Biochemist: The surface in question belongs to a putative reverse transcriptase-like protein from a viral metagenome. It combines a helical face (V68, S69, R87, L90, L91, S94, F95), the loop I96 to Y99, and strand residues E54 and T100 to S102. The binder is a nanobody, numbered sequentially along its chain.

Target: MIIYVDSSLREACYVPSGQEPTITPYPEPVTVNVGEYKAVILALEWAENRQLEEVEFLTDSQLVINQVSGKWQCKKAHLLPYRDKVRDILLRVSFIPNYTWSLDWIERGRNLAGKVLE

Starting binder: DVQLVESGGGVVQPGGSLRLSCVASGYTFSIIDMGWYRQAPGKEREKVAHIKIDGSITYADSAKGRFTISRDESKNTVYLQMNSLRPEDTAAYYCRATDLDTFQSYWGQGTLVTVSS

The two are predicted to dock like this:
């Protein structure tokens, strides 16, 4: 299963392939990078509760991908809790039997979740 | 970054056997999940078998009783012993690994398995 993930300043979106989008409004507007992290967290938590076997999460945020992997330093203190939350979820779900995941980058023009939010 | 190299593919008759190998290499990290996927022409890639960090093993229904996954942690190598091969097992077989130091998943280039008389 592929899950497309994106955010605006006001709402998160994730789109499981072949399914209807889920849109979650934020209580208050967020910054771009906080939004990208929150949308990824929501998608990861949604998939964890679904008894799925294989999930590929796609985001157009290079910052999320590279900060989570450690290729980029997370210099802004307010982003650290979000990066650590993503890492904690990924570590936890790695111990679920018969569940495999990936978190990868996709170019913005191919991100179906971005099209929903436009 | 992790590099995965599969080997052991080839052409075999129905009922035959093959052993696939996948060697992982790269910079310092821990590979904790390794597995095998396959893709026949015009079909979606499907999981065949994988082994997780706690040693738990999962097989697809089509592989149960015929295929055996094993892991040599000292060599970062995973094997797929395929017995009682059938024409429907014909596919490109891909190794996949997950590294929990970087939270990245990696794919090999694939090895072709052809089962025909």
């Amino acid at each position: 299963m592929i899950i497309y993930v994106d955010s605006s300043l006001r709402e998160a979106c994730y789109v499981p392939s072949g399914q209807e989008p889920t849109i979650t409004p934020y209580p208050e507007p967020v910054t771009v990078n906080v939004g990208e992290y929150k949308a990824v967290i929501l998608a990861l938590e949604w998939a964890e509760n679904r008894q799925l076997e294989e999930v590929e999460f796609l985001t157009d945020s290079q910052l999320v991908i590279n900060q989570v992997s450690g290729k980029w330093q997370c210099k802004k203190a307010h982003l650290l809790p979000y990066r650590d939350k993503v890492r904690d979820i990924l570590l936890r779900v790695s111990f679920i039997p018969n569940y495999t995941w990936s978190l990868d980058w996709i170019e913005r023009g191919r991100n179906l979740a971005g099209k929903v939010l436009e | 970054d992790v590099q995965l190299v599969e080997s052991g593919g080839g052409v075999v008759q129905p009922g035959g056997s093959l052993r696939l190998s996948c060697v992982a290499s790269g910079y310092t990290f821990s590979i904790i999940d390794m597995g095998w996927y396959r893709q026949a022409p015009g079909k979606e890639r499907e999981k065949v078998a994988h082994i997780k960090i706690d040693g738990s093993i999962t097989y697809a229904d089509s592989a149960k009783g015929r295929f055996t996954i094993s892991r040599d942690e000292s060599k970062n190598t995973v094997y797929l012993q395929m017995n009682s091969l059938r024409p429907e097992d014909t596919a490109a077989y891909y190794c996949r690994a997950t590294d929990l130091d970087t939270f990245q998943s990696y794919w090999g280039q694939g090895t072709l398995v052809t089962v025909s008389s």

How does the nanobody sit there?

Structural biologist: Binder F103 lies against V68, R87, L90 and W101, while K52 hydrogen-bonds to the backbone of S94 and Y99. Binder R96 bonds to the backbone of W101, and Y37 and K47 reach T100 and N98. These structures are computed, and every effect on binding below is a structure prediction model's judgement of the interface, not a measurement.

Biochemist: The first variant makes two changes, I32L and T58D. Binder I32 has no steady target contact; T58 sits against target N98. What happens?

Structural biologist: The modelled interface improves, so L32 and D58 enter the parent. D58 still meets N98 but lies near E53, a like charge that probably doesn't help. Elsewhere, R96 now forms a salt bridge with E54. The contacts don't show which change matters.

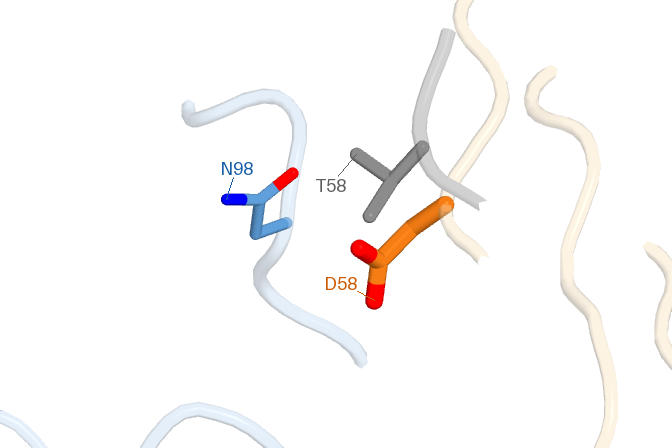
Close-up of T58D beside target N98, with the old side chain gray, the new one orange and the target blue. Each close-up shows one of several predicted models, with close polar atoms joined by dashes; only those that persist from model to model count as bonds in the text.

Biochemist: Next come T28A, I57T and D58S together. In the parent, T28 and I57 make no steady contact, and D58 touches N98.

Structural biologist: This one ranks worse, and the parent stays. S58 only grazes N98 and T100, T57 skims N98, and A28 touches nothing. The R96 salt bridge with E54 disappears, which may contribute, but three changes came together and none can be singled out.

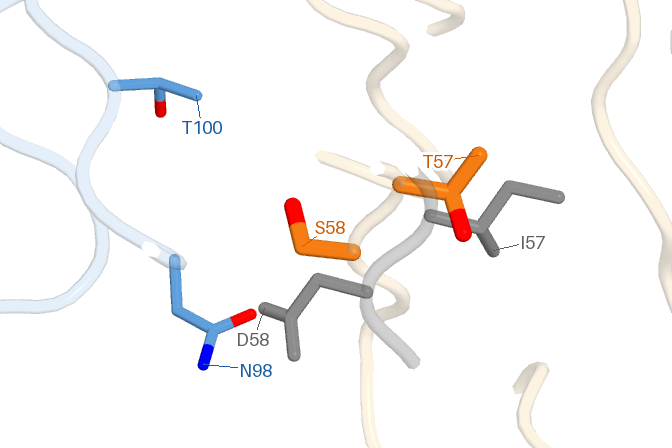
Close-up of D58S and I57T with target N98 and T100.

Biochemist: What about R96S with F103M? R96 pairs with E54 and hydrogen-bonds to S102; F103 rests on R87, L90 and L91.

Structural biologist: A large predicted loss: the model can't place this variant reliably, so there are no new contacts to read. Serine is too short and uncharged to replace arginine's salt bridge, a likely part of the problem, though F103M changed too. The parent is kept.

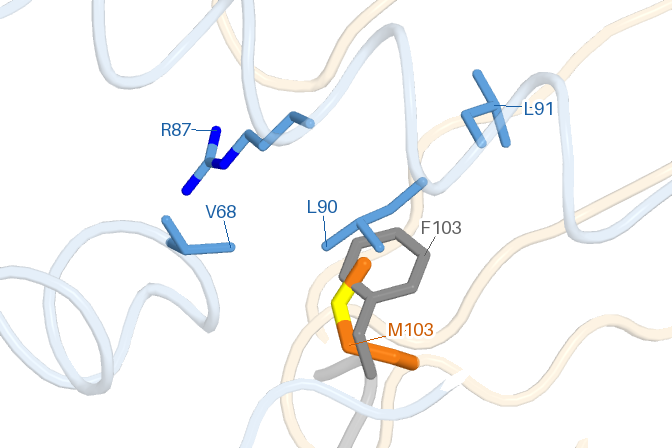
Close-up of F103M with target V68, R87, L90 and L91.

Biochemist: The next variant combines D58N, T98P and F103Y. D58 meets N98, T98 lightly touches T100, W101 and S102, and F103 covers R87, L90 and L91.

Structural biologist: The modelled interface deteriorates badly, again without a trustworthy placement. Tyrosine keeps the ring but adds a polar hydroxyl, perhaps unwelcome near the leucines. The other two changes could be equally responsible, and the parent stands.

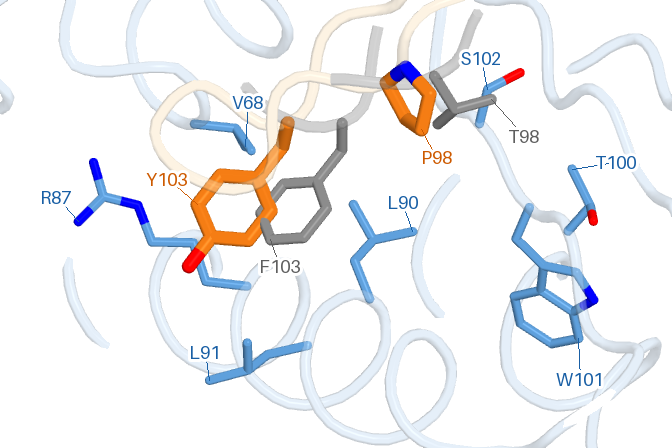
Close-up of F103Y and T98P with target V68, R87, L90, L91, T100, W101 and S102.

Biochemist: Then H50F and D101G. H50 hydrogen-bonds to T100, and D101 brushes S69 and R87.

Structural biologist: The prediction hardly moves, and the parent is retained. F50 still lies against T100, and G101 keeps the same light touches. R96 gains a salt bridge with E56 while K52 loses P97. The phenyl ring's contact may offset the lost hydrogen bond.

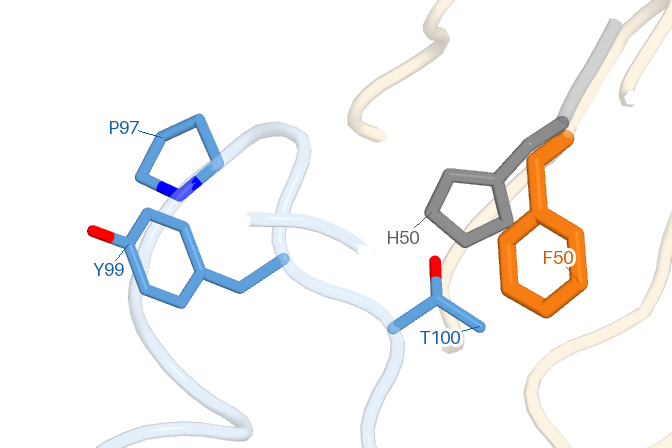
Close-up of H50F with target P97, Y99 and T100.

Biochemist: Two prolines next, R96P and D101P. The parent's R96 holds E54 and S102, and D101 touches S69 and R87 lightly.

Structural biologist: It is predicted to bind worse than the parent, which remains. The nanobody adopts a different pose, with P96 against F95 and P101 against S69. Proline can't form the salt bridge with E54, a plausible cost, but the altered pose prevents a clean comparison.

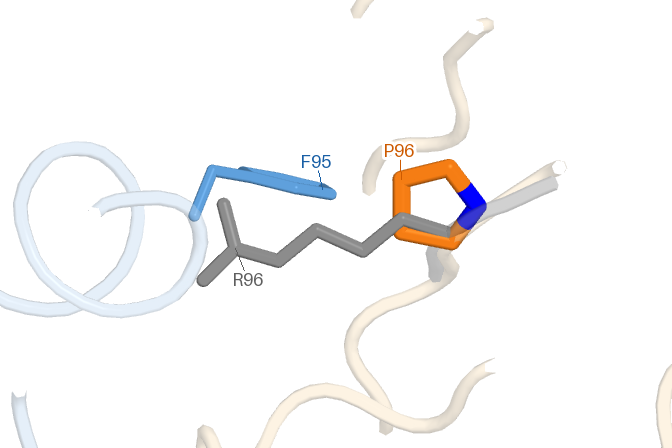
Close-up of R96P near target F95, with the old binder laid onto the new pose.

Biochemist: Now K52V with S105G. K52 bonds to the backbone of S94 and Y99 and touches P97. S105 hydrogen-bonds to D104 through both backbone and side chain.

Structural biologist: There is a predicted loss, so neither change is carried forward. V52 keeps P97 but has no side-chain hydrogen bond to offer, a likely weakness. G105 retains only the backbone bond to D104. K47 picks up a salt bridge with E54, while R96 loses its own.

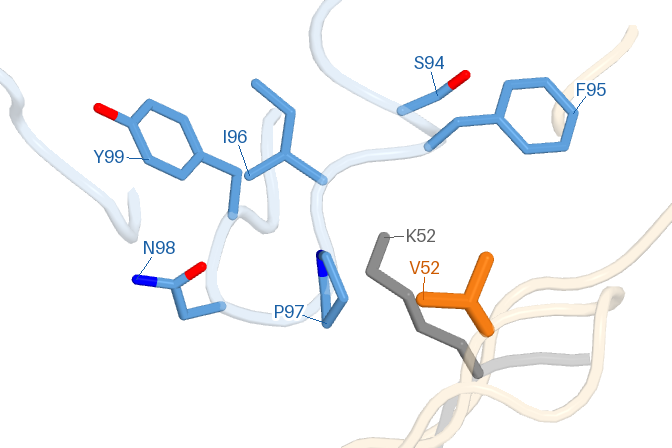
Close-up of K52V with target S94, F95, I96, P97, N98 and Y99.

Biochemist: How do T102R and F103K fare? T102 sits on S69, and F103 on R87, L90 and L91.

Structural biologist: Much worse, by prediction. The variant has no dependable placement, and the parent holds. A lysine at 103 would put positive charge near R87 and the leucines, which probably hurts; R102 adds another charge, so the blame can't be divided.

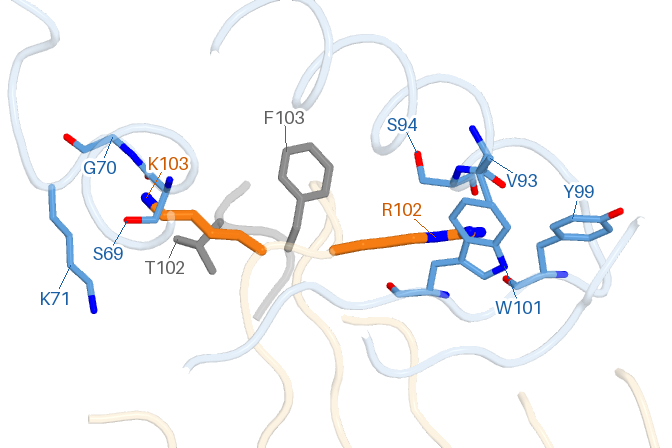
Close-up of F103K and T102R, laid onto the earlier design's pose, with target S69, G70, K71, V93, S94, Y99 and W101.

Biochemist: D58S returns, now with R96Y. D58 touches N98, and R96 engages E54 and S102.

Structural biologist: The variant ranks far below the parent, which is unchanged. Y96 lies against T100 and S58 just reaches N98. Tyrosine is neutral, so the charge pairing with E54 is gone, and that may explain much of the drop.

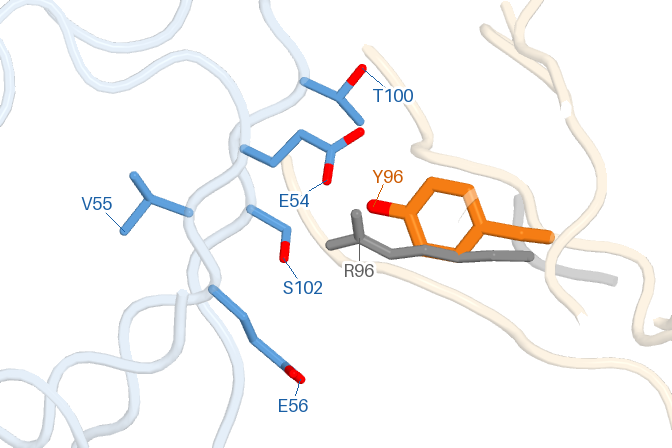
Close-up of R96Y with target E54, V55, E56, T100 and S102.

Biochemist: K52N and S56F come next. K52 spans S94, Y99 and P97, while S56 makes slight contact with P97.

Structural biologist: A large predicted loss, and the parent persists. F56 does settle on P97, but N52 has no steady target contact, and R96 loses E54. Asparagine is shorter than lysine, which probably leaves it out of reach.

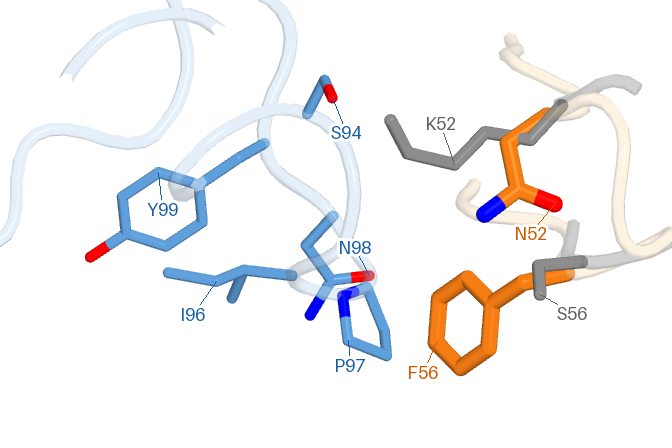
Close-up of K52N and S56F with target S94, I96, P97, N98 and Y99.

Biochemist: And K52Q, D58G and R96I together? They replace the residues at S94, Y99 and P97, at N98, and at E54 and S102.

Structural biologist: The modelled interface collapses, with no pose worth interpreting. Two positively charged side chains vanish at once, and losing the R96 pairing with E54 is a likely factor. The parent still carries L32 and D58.

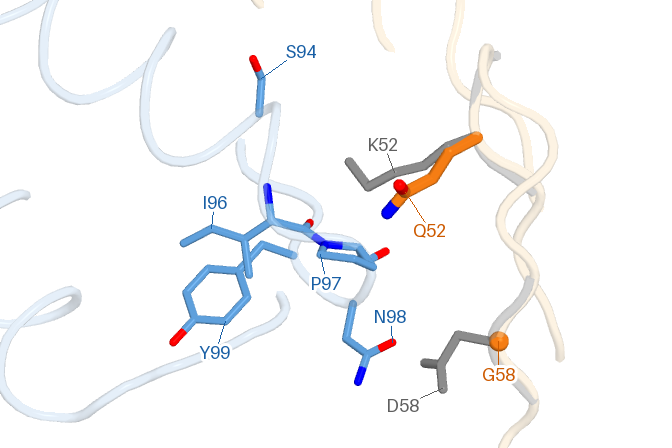
Close-up of K52Q and D58G, laid onto the earlier design's pose, with target S94, I96, P97, N98 and Y99.

Biochemist: The next three are D33N, D58S and Q104L. D33 has no steady contact, D58 meets N98, and Q104 lightly touches several residues, including S69 and K71.

Structural biologist: This variant is predicted to bind better, and N33, S58 and L104 join L32 in the parent. The pose shifts. N33 hydrogen-bonds to the backbone of S94, S58 sits on N98, and L104 rests on S69. K47 gains bonds to the backbone of E53 and N98. Removing the negative charge near E53 may help, but the three changes aren't separated.

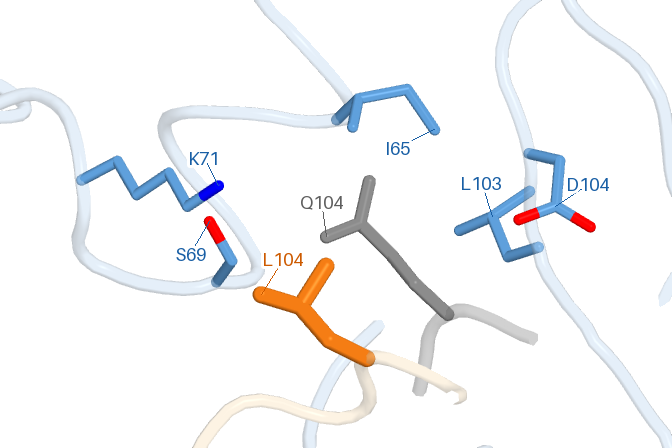
Close-up of Q104L with target I65, S69, K71, L103 and D104.

Biochemist: Against this parent, F103W and S105H. F103 now covers R87, L90, L91 and W101; S105 grazes W101 and S102.

Structural biologist: The prediction drops sharply and the placement is unreliable, so the parent stays. Tryptophan is aromatic but bulkier than phenylalanine, and may not fit. H105 also adds bulk, so the cause is open.

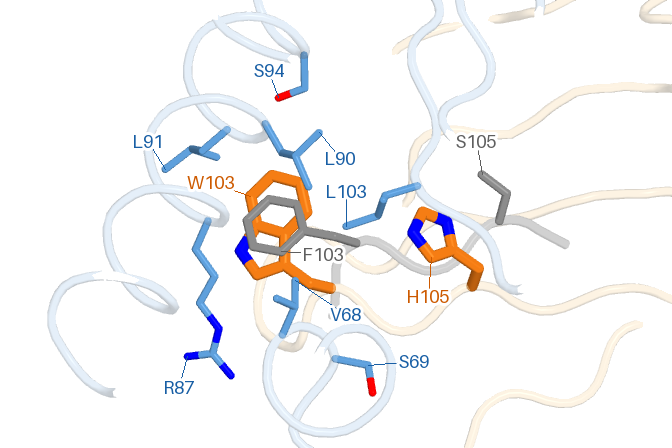
Close-up of F103W and S105H with target V68, S69, R87, L90, L91, S94 and L103.

Biochemist: Then K52H and T98Y. K52 bonds to the backbone of S94 and Y99, and T98 lies on W101.

Structural biologist: It ranks far worse, leaving the parent in place. H52 keeps the bond to S94 but not the one to Y99; Y98 moves to T100. The pose shifts, and N33 loses S94. Histidine's shorter reach is a reasonable suspect, alongside the larger residue at 98.

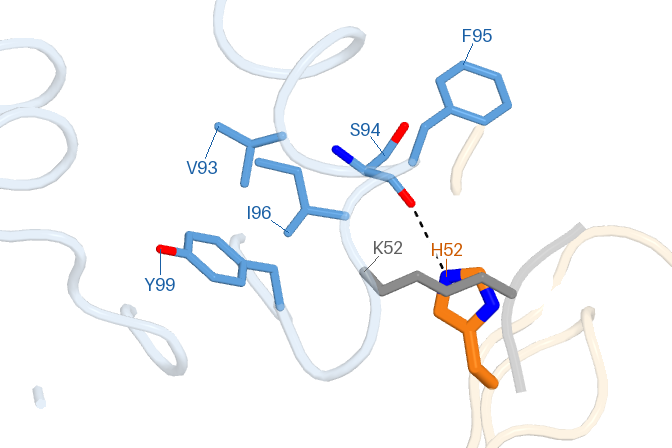
Close-up of K52H with target V93, S94, F95, I96 and Y99.

Biochemist: T28A appears again, this time with S56V. Neither T28 nor S56 has a steady target contact in the parent.

Structural biologist: A predicted gain, so A28 and V56 are carried forward. V56 lies against P97, A28 still touches nothing, and K47 adds a hydrogen bond to T100. Apolar valine suits proline, which may account for the improvement.

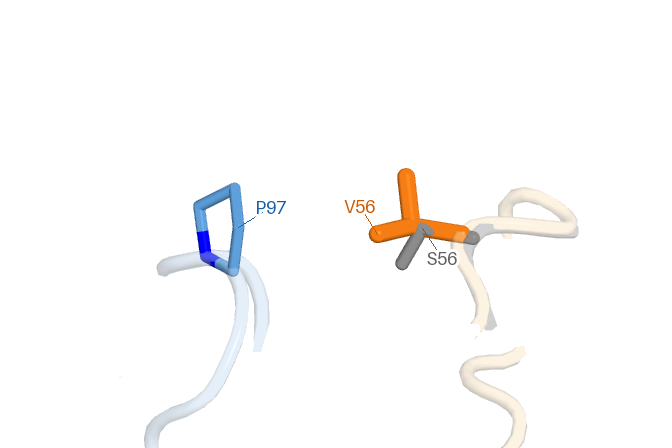
Close-up of S56V with target P97.

Biochemist: What of H50E, S58A and F103Y? H50 sits on T100, S58 on N98, and F103 on R87, L90, L91 and W101.

Structural biologist: The interface is predicted to suffer heavily, with no convincing pose, and the parent is untouched. E50 would bring negative charge to a region containing E53 and E54, a probable penalty. F103Y also recurs here, so the loss has several possible sources.

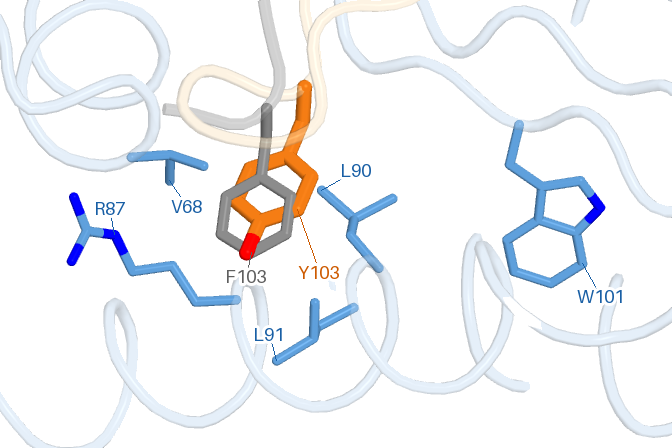
Close-up of F103Y with target V68, R87, L90, L91 and W101.

Biochemist: And H50T with D54I? H50 rests on T100, and D54 on F95.

Structural biologist: The variant is predicted to bind worse, so the parent survives. T50 makes only faint contact with E54 and T100, and I54 has none that lasts. Threonine is smaller than histidine, which may explain the thinner contact at 50. N33 also loses its bond to S94.

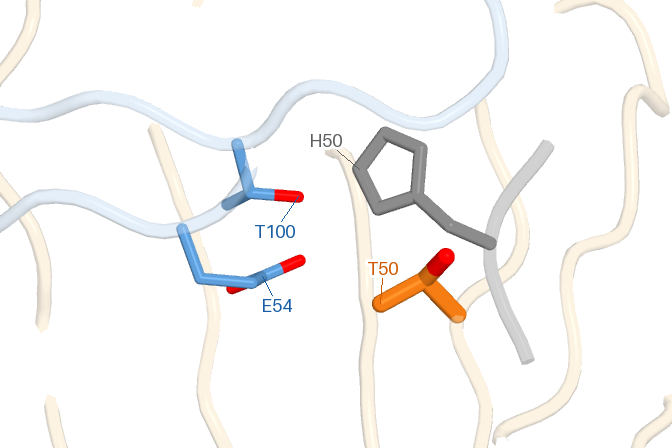
Close-up of H50T with target E54 and T100.

Biochemist: Which design stands at the end?

Structural biologist: The parent with A28, L32, N33, V56, S58 and L104. It ranks far better than the starting design, with a confidently predicted interface; whether it binds in reality is unknown.

Final binder: DVQLVESGGGVVQPGGSLRLSCVASGYAFSILNMGWYRQAPGKEREKVAHIKIDGVISYADSAKGRFTISRDESKNTVYLQMNSLRPEDTAAYYCRATDLDTFLSYWGQGTLVTVSS

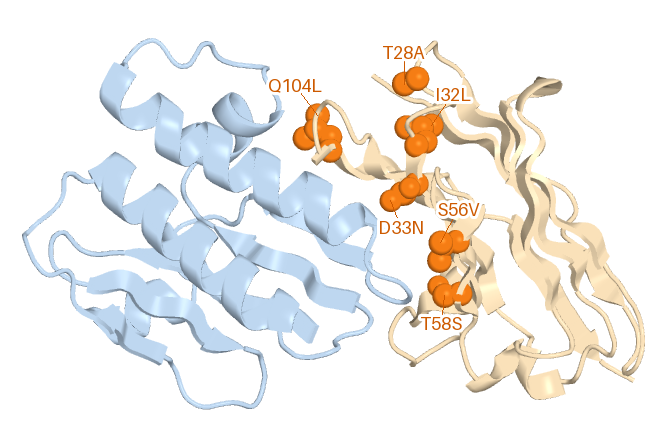
The whole final complex, target pale blue and binder pale orange, with side chains that differ from the start as orange spheres.

Biochemist: So what does this target want from a binder?

Structural biologist: The predictions favor phenylalanine at 103, against R87, L90, L91 and W101. Methionine, tyrosine, lysine and tryptophan all accompany large losses, though never alone. They favor arginine at 96, facing E54: serine, proline, tyrosine and isoleucine all appear in losing variants. They also favor lysine at 52, reaching the backbone of S94 and Y99, over valine, asparagine, glutamine or histidine.

Biochemist: And around those three?

Structural biologist: The evidence is softer. A modest apolar residue at 56 suits P97; phenylalanine there fails, but alongside K52N. Asparagine at 33 and leucine at 104 arrive in a gain shared with S58. Serine at 58 appears in both gains and losses, so its value depends on its company. At 50, histidine or phenylalanine seems acceptable against T100, while threonine and glutamate come with losses. What the predictions advise against is giving up the positive charge at 96 or 52, or altering the ring at 103.